# A helical minibinder meets a GNAT acetyltransferase

The target is a GNAT acetyltransferase domain-containing protein from Acetanaerobacterium elongatum: MIIENLQVAEPSQLEMVWDIFTRAVVQMNSIGINQWDELYPDKAILLEDIQKQQLYIFSVDDQPAACAVLNEEQSEEYREVQWQYTNGRIAVIHRVCVDPRLQNRGIAKKLLVQVEELFKRQGYTSVRLDAFSQNPYSNRLYHGAGYVARGEIFFRKGKFYCYEKLL

The starting design is a 79-residue minibinder: MESLREAKEILERLLAELEEEGYVDFSYFNRNLVEISLFLDKMGKMELSEEDRRILEEAKEIYREVIRRYKERIRELRR

This is the structural model for those sequences.
Amino acid sequence: MIIENLQVAEPSQLEMVWDIFTRAVVQMNSIGINQWDELYPDKAILLEDIQKQQLYIFSVDDQPAACAVLNEEQSEEYREVQWQYTNGRIAVIHRVCVDPRLQNRGIAKKLLVQVEELFKRQGYTSVRLDAFSQNPYSNRLYHGAGYVARGEIFFRKGKFYCYEKLL
Amino acid sequence: MESLREAKEILERLLAELEEEGYVDFSYFNRNLVEISLFLDKMGKMELSEEDRRILEEAKEIYREVIRRYKERIRELRR
Repeated sequence: MIIENLQVAEPSQLEMVWDIFTRAVVQMNSIGINQWDELYPDKAILLEDIQKQQLYIFSVDDQPAACAVLNEEQSEEYREVQWQYTNGRIAVIHRVCVDPRLQNRGIAKKLLVQVEELFKRQGYTSVRLDAFSQNPYSNRLYHGAGYVARGEIFFRKGKFYCYEKLL
Repeated sequence: MESLREAKEILERLLAELEEEGYVDFSYFNRNLVEISLFLDKMGKMELSEEDRRILEEAKEIYREVIRRYKERIRELRR
């Protein structure tokens, strides 16, 4: 029986979280997906996310496999997007990262299912996120999970697609 | 990090540096912010005198402002 869980990270887990992100950055860069670099994600910012109890670790059989930052913070660029789900409480998913040593096991999809269930339990009515346009894996993930693209925004690394989903 | 007063003094210095225009040494900030954040978290789980508890809360307040401004500087570099 495979046991999966999603738990809030503790400060003592910072190095393990940082190792996952570091491996993911190296892996993405090696295949030409340059959405992250040494300036972002920043270790001090990840620690702040942990201190705010907003960074979650997804584990499979007690092995950490992925991370995500979950909150209500929207980039200023989101104001230019024509969102359809504007009523109720809106959750935002940031910094989704799967340990590349565990890739091709459906980890990101399993994480997303549990995140959405968590959001429902917490009373959120919809979810927003953005995904780097040059990352086909994340875009395929969100499209396949029923997210709808509503617009584009631009950051230093380029174009990001903005998605939403009604919970 | 040896004391809450030292942590607070370092945070005040970091805040002053962020309020100045110019270069930000991200490696230096990262090391201090991570060390101080973990130290303040550890101290918050200890039984403290009233004086030390007050200093801890003051340091936490400064830390939040330092992090907020630090995030703004990173965001500016990324845009």

The site centres on the target's helical stretch from Lys43 to Lys52, which mixes polar side chains with the nonpolar Ala44, Ile45 and Leu47. Nearby loops contribute Pro11, Leu39, Tyr40, Asp42, Arg156 and Lys157.

Every structure and effect described here is a computer prediction, untested by experiment. Each design is built from the current lead and compared with it. The first lead is the starting sequence, which has no reliable placement on the target.

## 1. D41T and Y70R

With D41T and Y70R in place, predicted binding is weaker than for the current lead. The binder's second helix loses a negative charge, and its third trades an aromatic ring for a positive side chain. Neither sequence docks convincingly, so contacts cannot explain the decline.

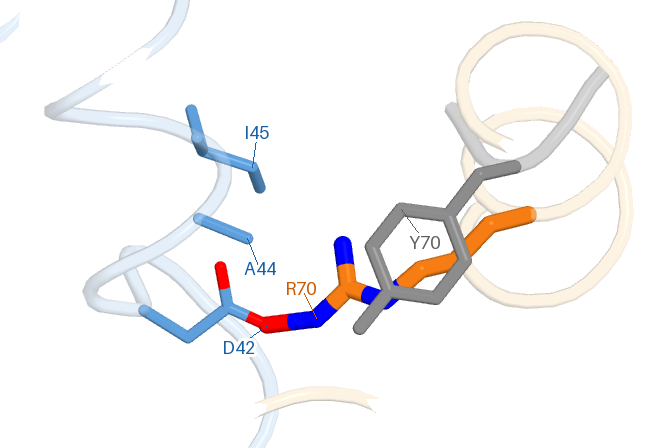
Y70R near target Asp42, Ala44 and Ile45, with the old side chain gray, the new one orange and target residues blue. Dashes in these pictures mark polar contacts in a single prediction; the text goes by what most predictions agree on, which may be fewer bonds.

## 2. Y70K and R78P

Once Y70K and R78P are adopted, the binder is expected to bind more loosely. Lysine puts a flexible cation in the third helix, while proline constrains the C-terminal tail. The placement stays uncertain, and the two effects cannot be separated.

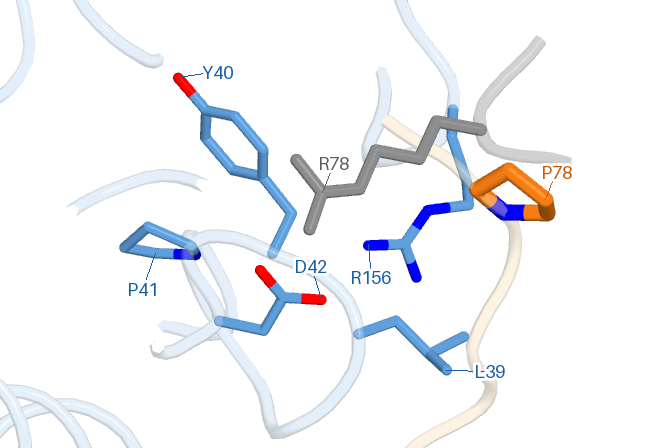
R78P beside target Leu39, Tyr40, Pro41, Asp42 and Arg156.

## 3. L38V

For this binder, L38V hinders predicted binding. Valine is shorter than leucine and less suited to a helix. Either property could matter in the second helix, but there is no dependable complex to inspect.

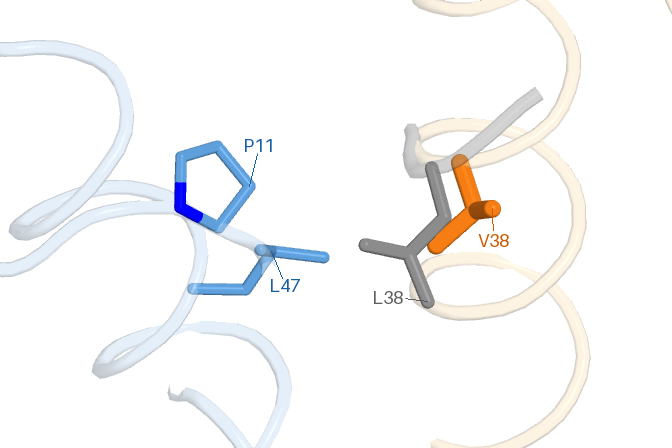
L38V with target Pro11 and Leu47.

## 4. S37A and I67M

With S37A and I67M, the binder likely ranks above the current lead. A credible complex appears, in which Ala37 of the second helix rests against the target's Leu47 and Met67 of the third lies along the target's Glu48. Alanine offers a small nonpolar surface, and methionine can bend to follow a neighbour. Either may help, and both are carried forward in the new lead.

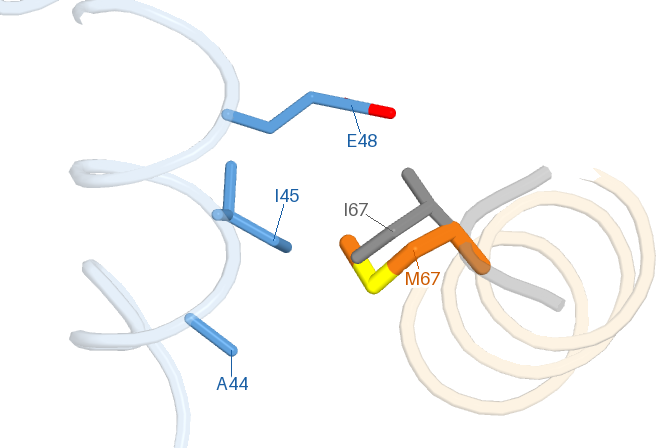
I67M facing target Ala44, Ile45 and Glu48.

## 5. Y70N

The Y70N variant is predicted to show much weaker binding than the current lead. The binder's Tyr70 both leans on the target's Asp42 and hydrogen-bonds to it; with asparagine, the placement becomes unreliable. This lone swap suggests that hydrogen-bonding ability is not enough without tyrosine's particular reach and shape.

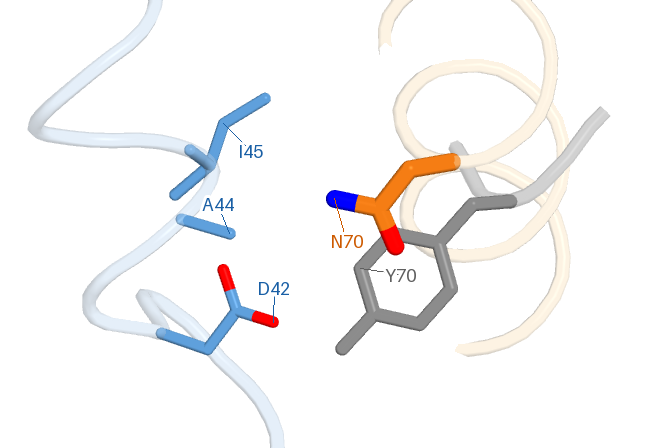
Y70N near target Asp42, Ala44 and Ile45.

## 6. L33R and R78Y

With L33R and R78Y in place, modelled binding is far weaker. In the lead, Leu33 of the second helix grazes the target's Ala44, while Arg78 lies against the target's Tyr40 and shares a backbone hydrogen bond with its Arg156. The variant no longer docks convincingly. A long cation may fit poorly beside Ala44, though the tail swap could equally be responsible.

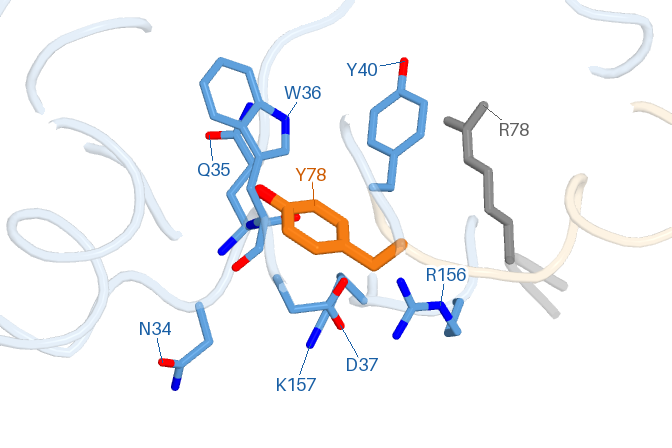
R78Y, overlaid on the earlier pose, with target Asn34, Gln35, Trp36, Asp37, Tyr40, Arg156 and Lys157.

## 7. N30S and D41E

Once N30S and D41E are adopted, the binder is predicted to bind much more tightly. In the second helix, Ser30 keeps asparagine's hydrogen bond to the target's Asp42 and adds one to the backbone of Ala44. Where Asp41 only brushed the target's Pro11 and Gln51, the longer Glu41 presses against the former and hydrogen-bonds to the latter. The binder's Met67 also gains contact with Ile45.

Better-matched side-chain lengths plausibly explain the gain, though neither swap is tested alone. This design becomes the current lead.

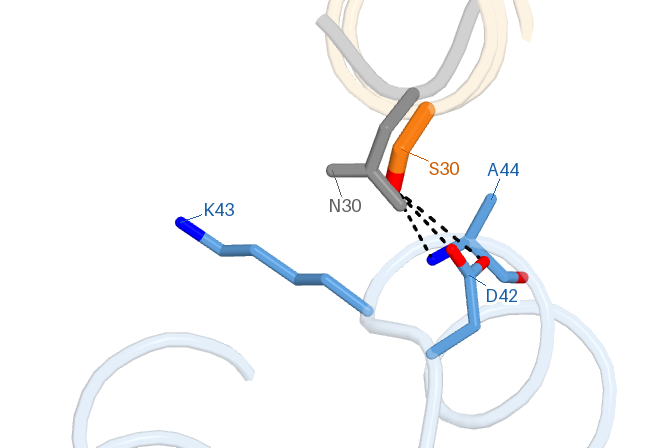
N30S beside target Asp42, Lys43 and Ala44.

## 8. S30H and I74L

For this binder, S30H with I74L severely hinders predicted binding. The lead meets the target's Asp42 with both Ser30 and the third helix's Ile74, whereas the variant has no trustworthy placement. Histidine may be too bulky for serine's niche by the Ala44 backbone, but leucine's different branching could also contribute.

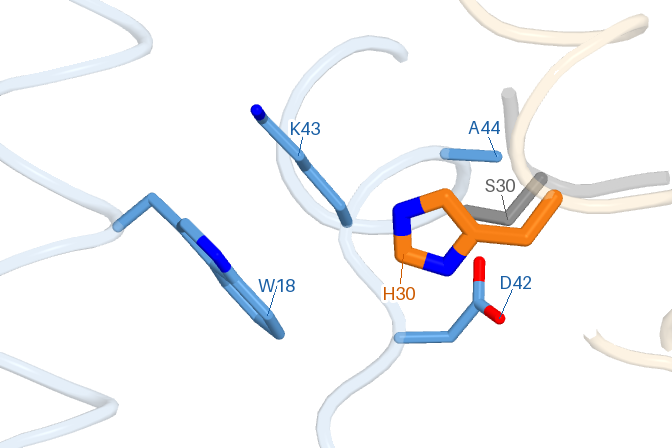
S30H with target Trp18, Asp42, Lys43 and Ala44.

## 9. I74R, R75F and R78H

With I74R, R75F and R78H, the binder likely ranks below the current lead. Arg74 keeps isoleucine's contact with the target's Asp42, adds a salt bridge to it, and reaches Leu39, hydrogen-bonding to its backbone. His78 preserves the tail's contacts with Tyr40 and Arg156. Phe75, however, finds no lasting partner, where Arg75 paired with the target's Glu76 and Glu77. That loss may outweigh the additions.

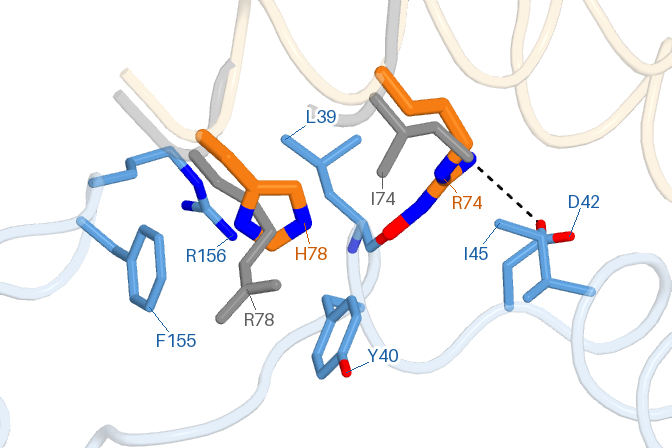
R78H and I74R among target Leu39, Tyr40, Asp42, Ile45, Phe155 and Arg156.

## 10. E41L

The E41L variant is expected to show stronger binding than the current lead. Leucine stays against the target's Pro11, a good nonpolar match, but gives up the hydrogen bond to Gln51. The binder's Tyr63 now bonds to Gln51, which may compensate. Leu41 is carried forward.

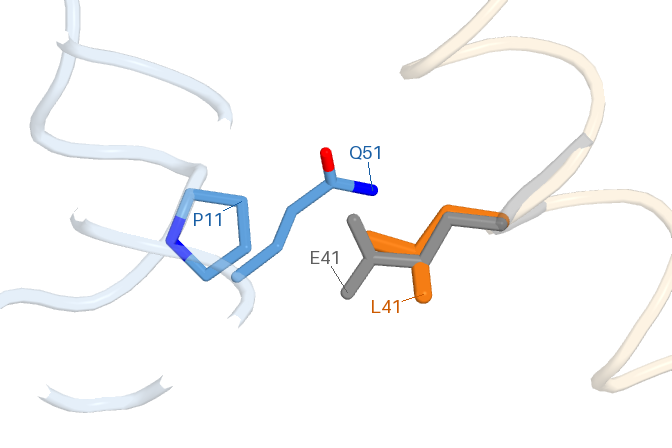
E41L with target Pro11 and Gln51.

## 11. A37D and Y70W

With A37D and Y70W in place, predicted binding is far weaker, and the placement becomes uncertain. The lead's Ala37 lightly touches the target's Leu47 and Gln51, so aspartate would bring charge near a nonpolar side chain. Tryptophan is aromatic but lacks the hydroxyl that Tyr70 can offer the target's Asp42. Either mismatch could be costly.

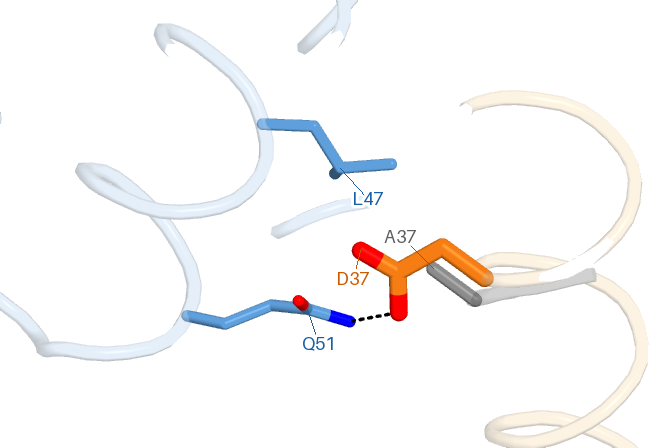
A37D near target Leu47 and Gln51.

## 12. L41W, R78N and R79Q

Once L41W, R78N and R79Q are adopted, the binder is expected to bind more loosely. Trp41 still meets the target's Pro11, now joined by the binder's Leu38. Asn78 engages the target's Arg156 more extensively but leaves Tyr40, and the binder's Leu77 loses its backbone hydrogen bond to Arg156. Neutral Gln79 cannot keep arginine's salt bridge to the target's Glu77. The tail's losses may explain the decline.

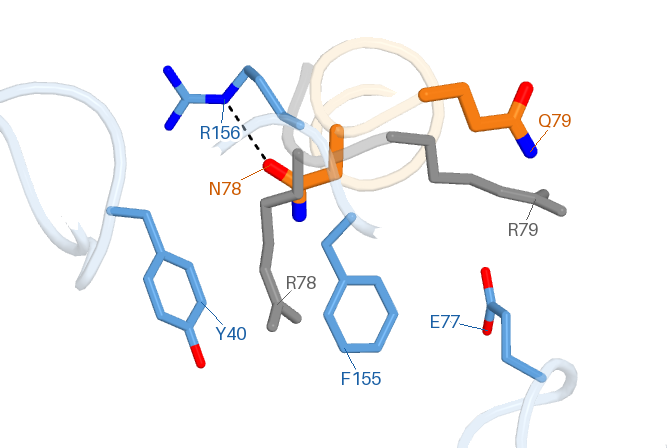
R78N and R79Q with target Tyr40, Glu77, Phe155 and Arg156.

## 13. Y70E and L77Q

For this binder, Y70E with L77Q greatly hinders modelled binding. The lead's Tyr70 hydrogen-bonds to the target's Asp42, and its Leu77 backbone to Arg156, but the variant cannot be placed reliably. Glutamate beside Asp42 would bring like charges together, a plausible penalty, although glutamine in the tail may share the blame.

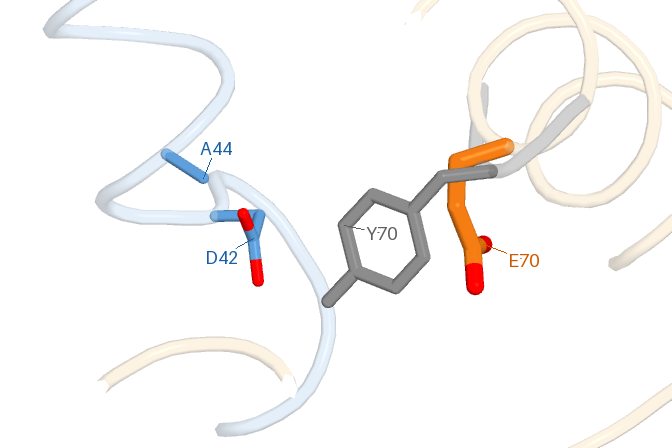
Y70E, overlaid on the earlier pose, beside target Asp42 and Ala44.

## 14. M67F and L77Q

With M67F and L77Q, the binder likely ranks far below the current lead. Phe67 touches the target's Ala44, Ile45 and Glu48 just as methionine does, while Gln77 loses the backbone bond to Arg156 and merely skims it. The binder's Leu33 also leaves Ala44, its Tyr63 releases Gln51, and its Lys71 no longer nestles against Glu48. A rigid ring may displace the helices, but the tail swap clouds that inference.

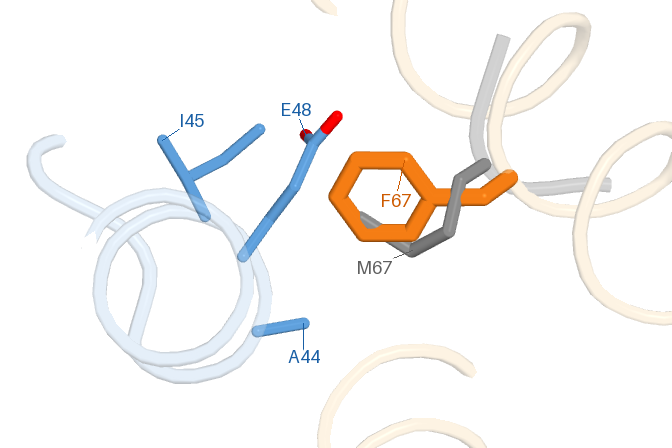
M67F against target Ala44, Ile45 and Glu48.

## 15. L38N and R78K

The L38N and R78K variant is predicted to show much weaker binding than the current lead. Lys78 retains arginine's contacts with the target's Tyr40 and Arg156. Polar Asn38, however, hardly reaches the target's Leu47, which Leu38 sat against, and the binder's Tyr63 loses its bond to Gln51. The broken leucine pairing seems the likelier cause.

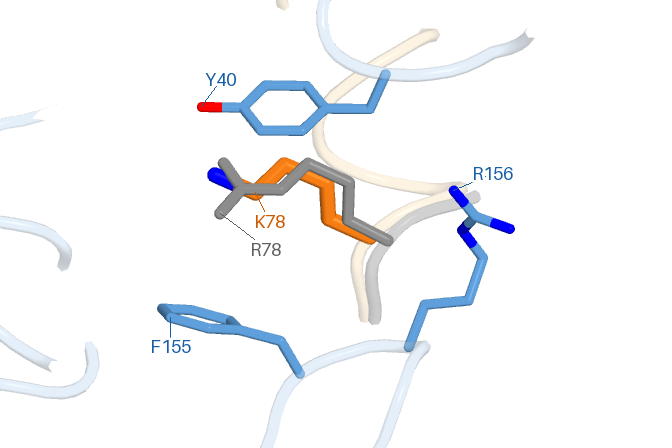
R78K near target Tyr40, Phe155 and Arg156.

## 16. L38K, I74L and R78K

With L38K, I74L and R78K in place, predicted binding is far weaker. Lys38 exchanges contact with the target's Leu47 for a salt bridge to Glu15. Leu74 keeps isoleucine's contacts with Asp42 and Ile45, while Lys78 stays on Tyr40 but loses the backbone bond to Arg156. The binder's Leu33 and Tyr63 also release Ala44 and Gln51. The new ion pair apparently cannot repay these losses.

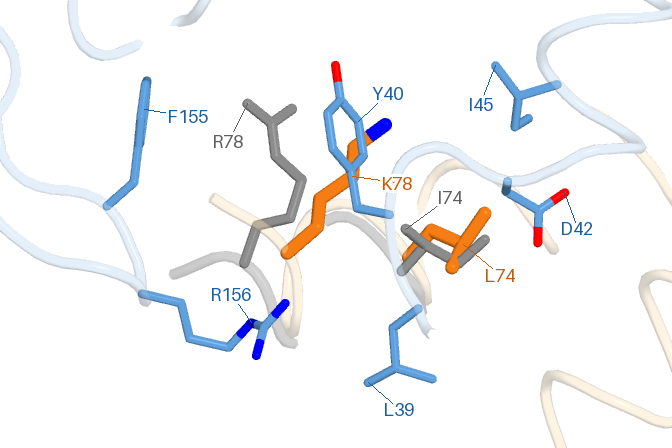
R78K and I74L with target Leu39, Tyr40, Asp42, Ile45, Phe155 and Arg156.

## 17. L41E, L77A and R78P

Once L41E, L77A and R78P are adopted, the binder is predicted to bind more tightly. Glu41 leaves the target's Pro11 to rest on Gln51 and hydrogen-bond to it. Ala77 loses its backbone bond to Arg156, only skirting that residue and Leu39. Pro78 gives up Tyr40 but bonds to Arg156 through its backbone.

Contacts shift elsewhere too. The binder's Ala37 and Ile74 gain backbone hydrogen bonds to Gln51 and Arg156 respectively, and Ile74 reaches Leu39. Meanwhile, Ser30 and Leu33 release the target's Ala44, and Tyr63 releases Gln51.

A smaller, stiffer tail may let the binder settle differently. Context seems to matter, since leucine outperforms glutamate at position 41 in design 10, and R78P belongs to an unsuccessful pair in design 2. All three swaps are carried forward.

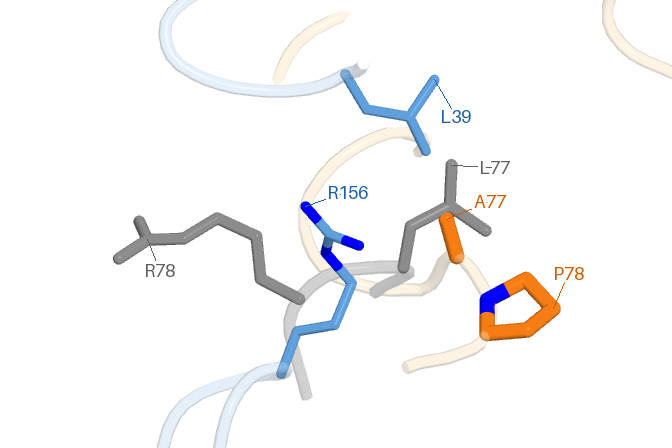
R78P and L77A near target Leu39 and Arg156, with the old binder overlaid on the new pose.

## 18. K71R and R79I

For this binder, K71R with R79I hinders predicted binding. Like lysine, Arg71 touches the target's Ile45, pairs with Glu48 and sits near the positive Lys52. It adds a salt bridge to Asp49 but also approaches Arg95. Ile79 lies against Arg156, abandoning arginine's contact and hydrogen bond with Lys157, and the binder's Ile74 loses its bond to Arg156. Added repulsion or a less well anchored tail could be responsible.

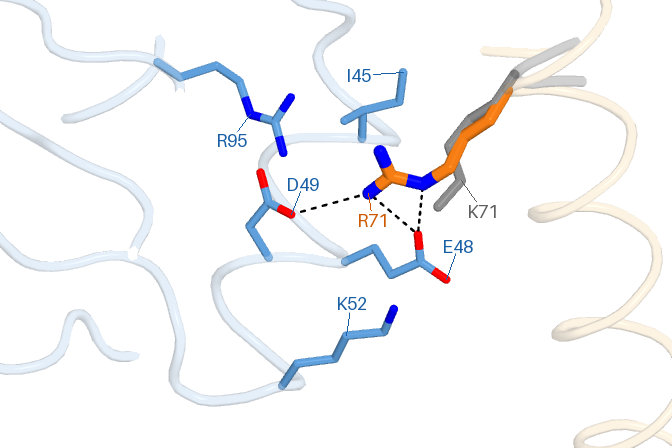
K71R among target Ile45, Glu48, Asp49, Lys52 and Arg95.

## What this target wants

Design 17 is the best overall, with a confidently modelled interface and far stronger predicted binding than the start. It carries N30S, S37A, D41E, I67M, L77A and R78P: MESLREAKEILERLLAELEEEGYVDFSYFSRNLVEIALFLEKMGKMELSEEDRRILEEAKEIYREVMRRYKERIREAPR

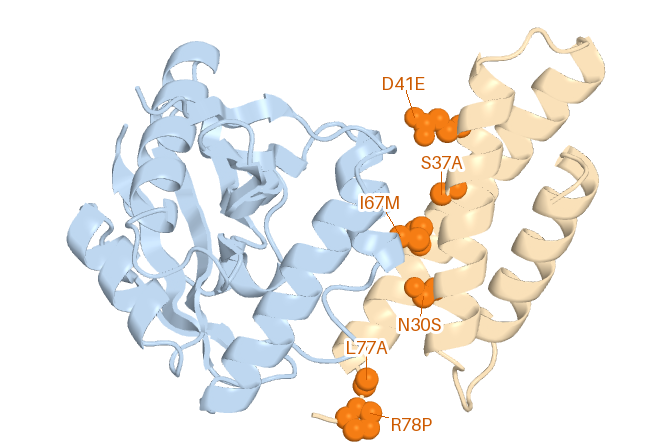
The final complex, with the target pale blue, the binder pale orange and side chains that differ from the start as orange spheres.

The predictions favor nonpolar side chains against the target's helix. The binder's Val34, Ala37 and Leu38 gather at Leu47, flexible Met67 spans Ala44, Ile45 and Glu48, and Phe26 and Ile74 meet Leu39 nearby.

Around this core, they favor polar groups of suitable reach: small Ser30 and aromatic Tyr70 for the target's Asp42, and Lys71 for Glu48. Binder position 41 takes glutamate toward Gln51 or leucine toward Pro11, depending on context. In the tail, Pro78 and Arg79 hold the target's Arg156 and Lys157 through hydrogen bonds involving the backbone.

The predictions argue most directly against replacing Tyr70 or Leu38, since every variant at either position fares worse, including a lone swap at each. Combined swaps also caution against bulk at 30, charge at 33 or 37, a ring at 67 and glutamine at 77. An added salt bridge does not appear to justify losing established contacts.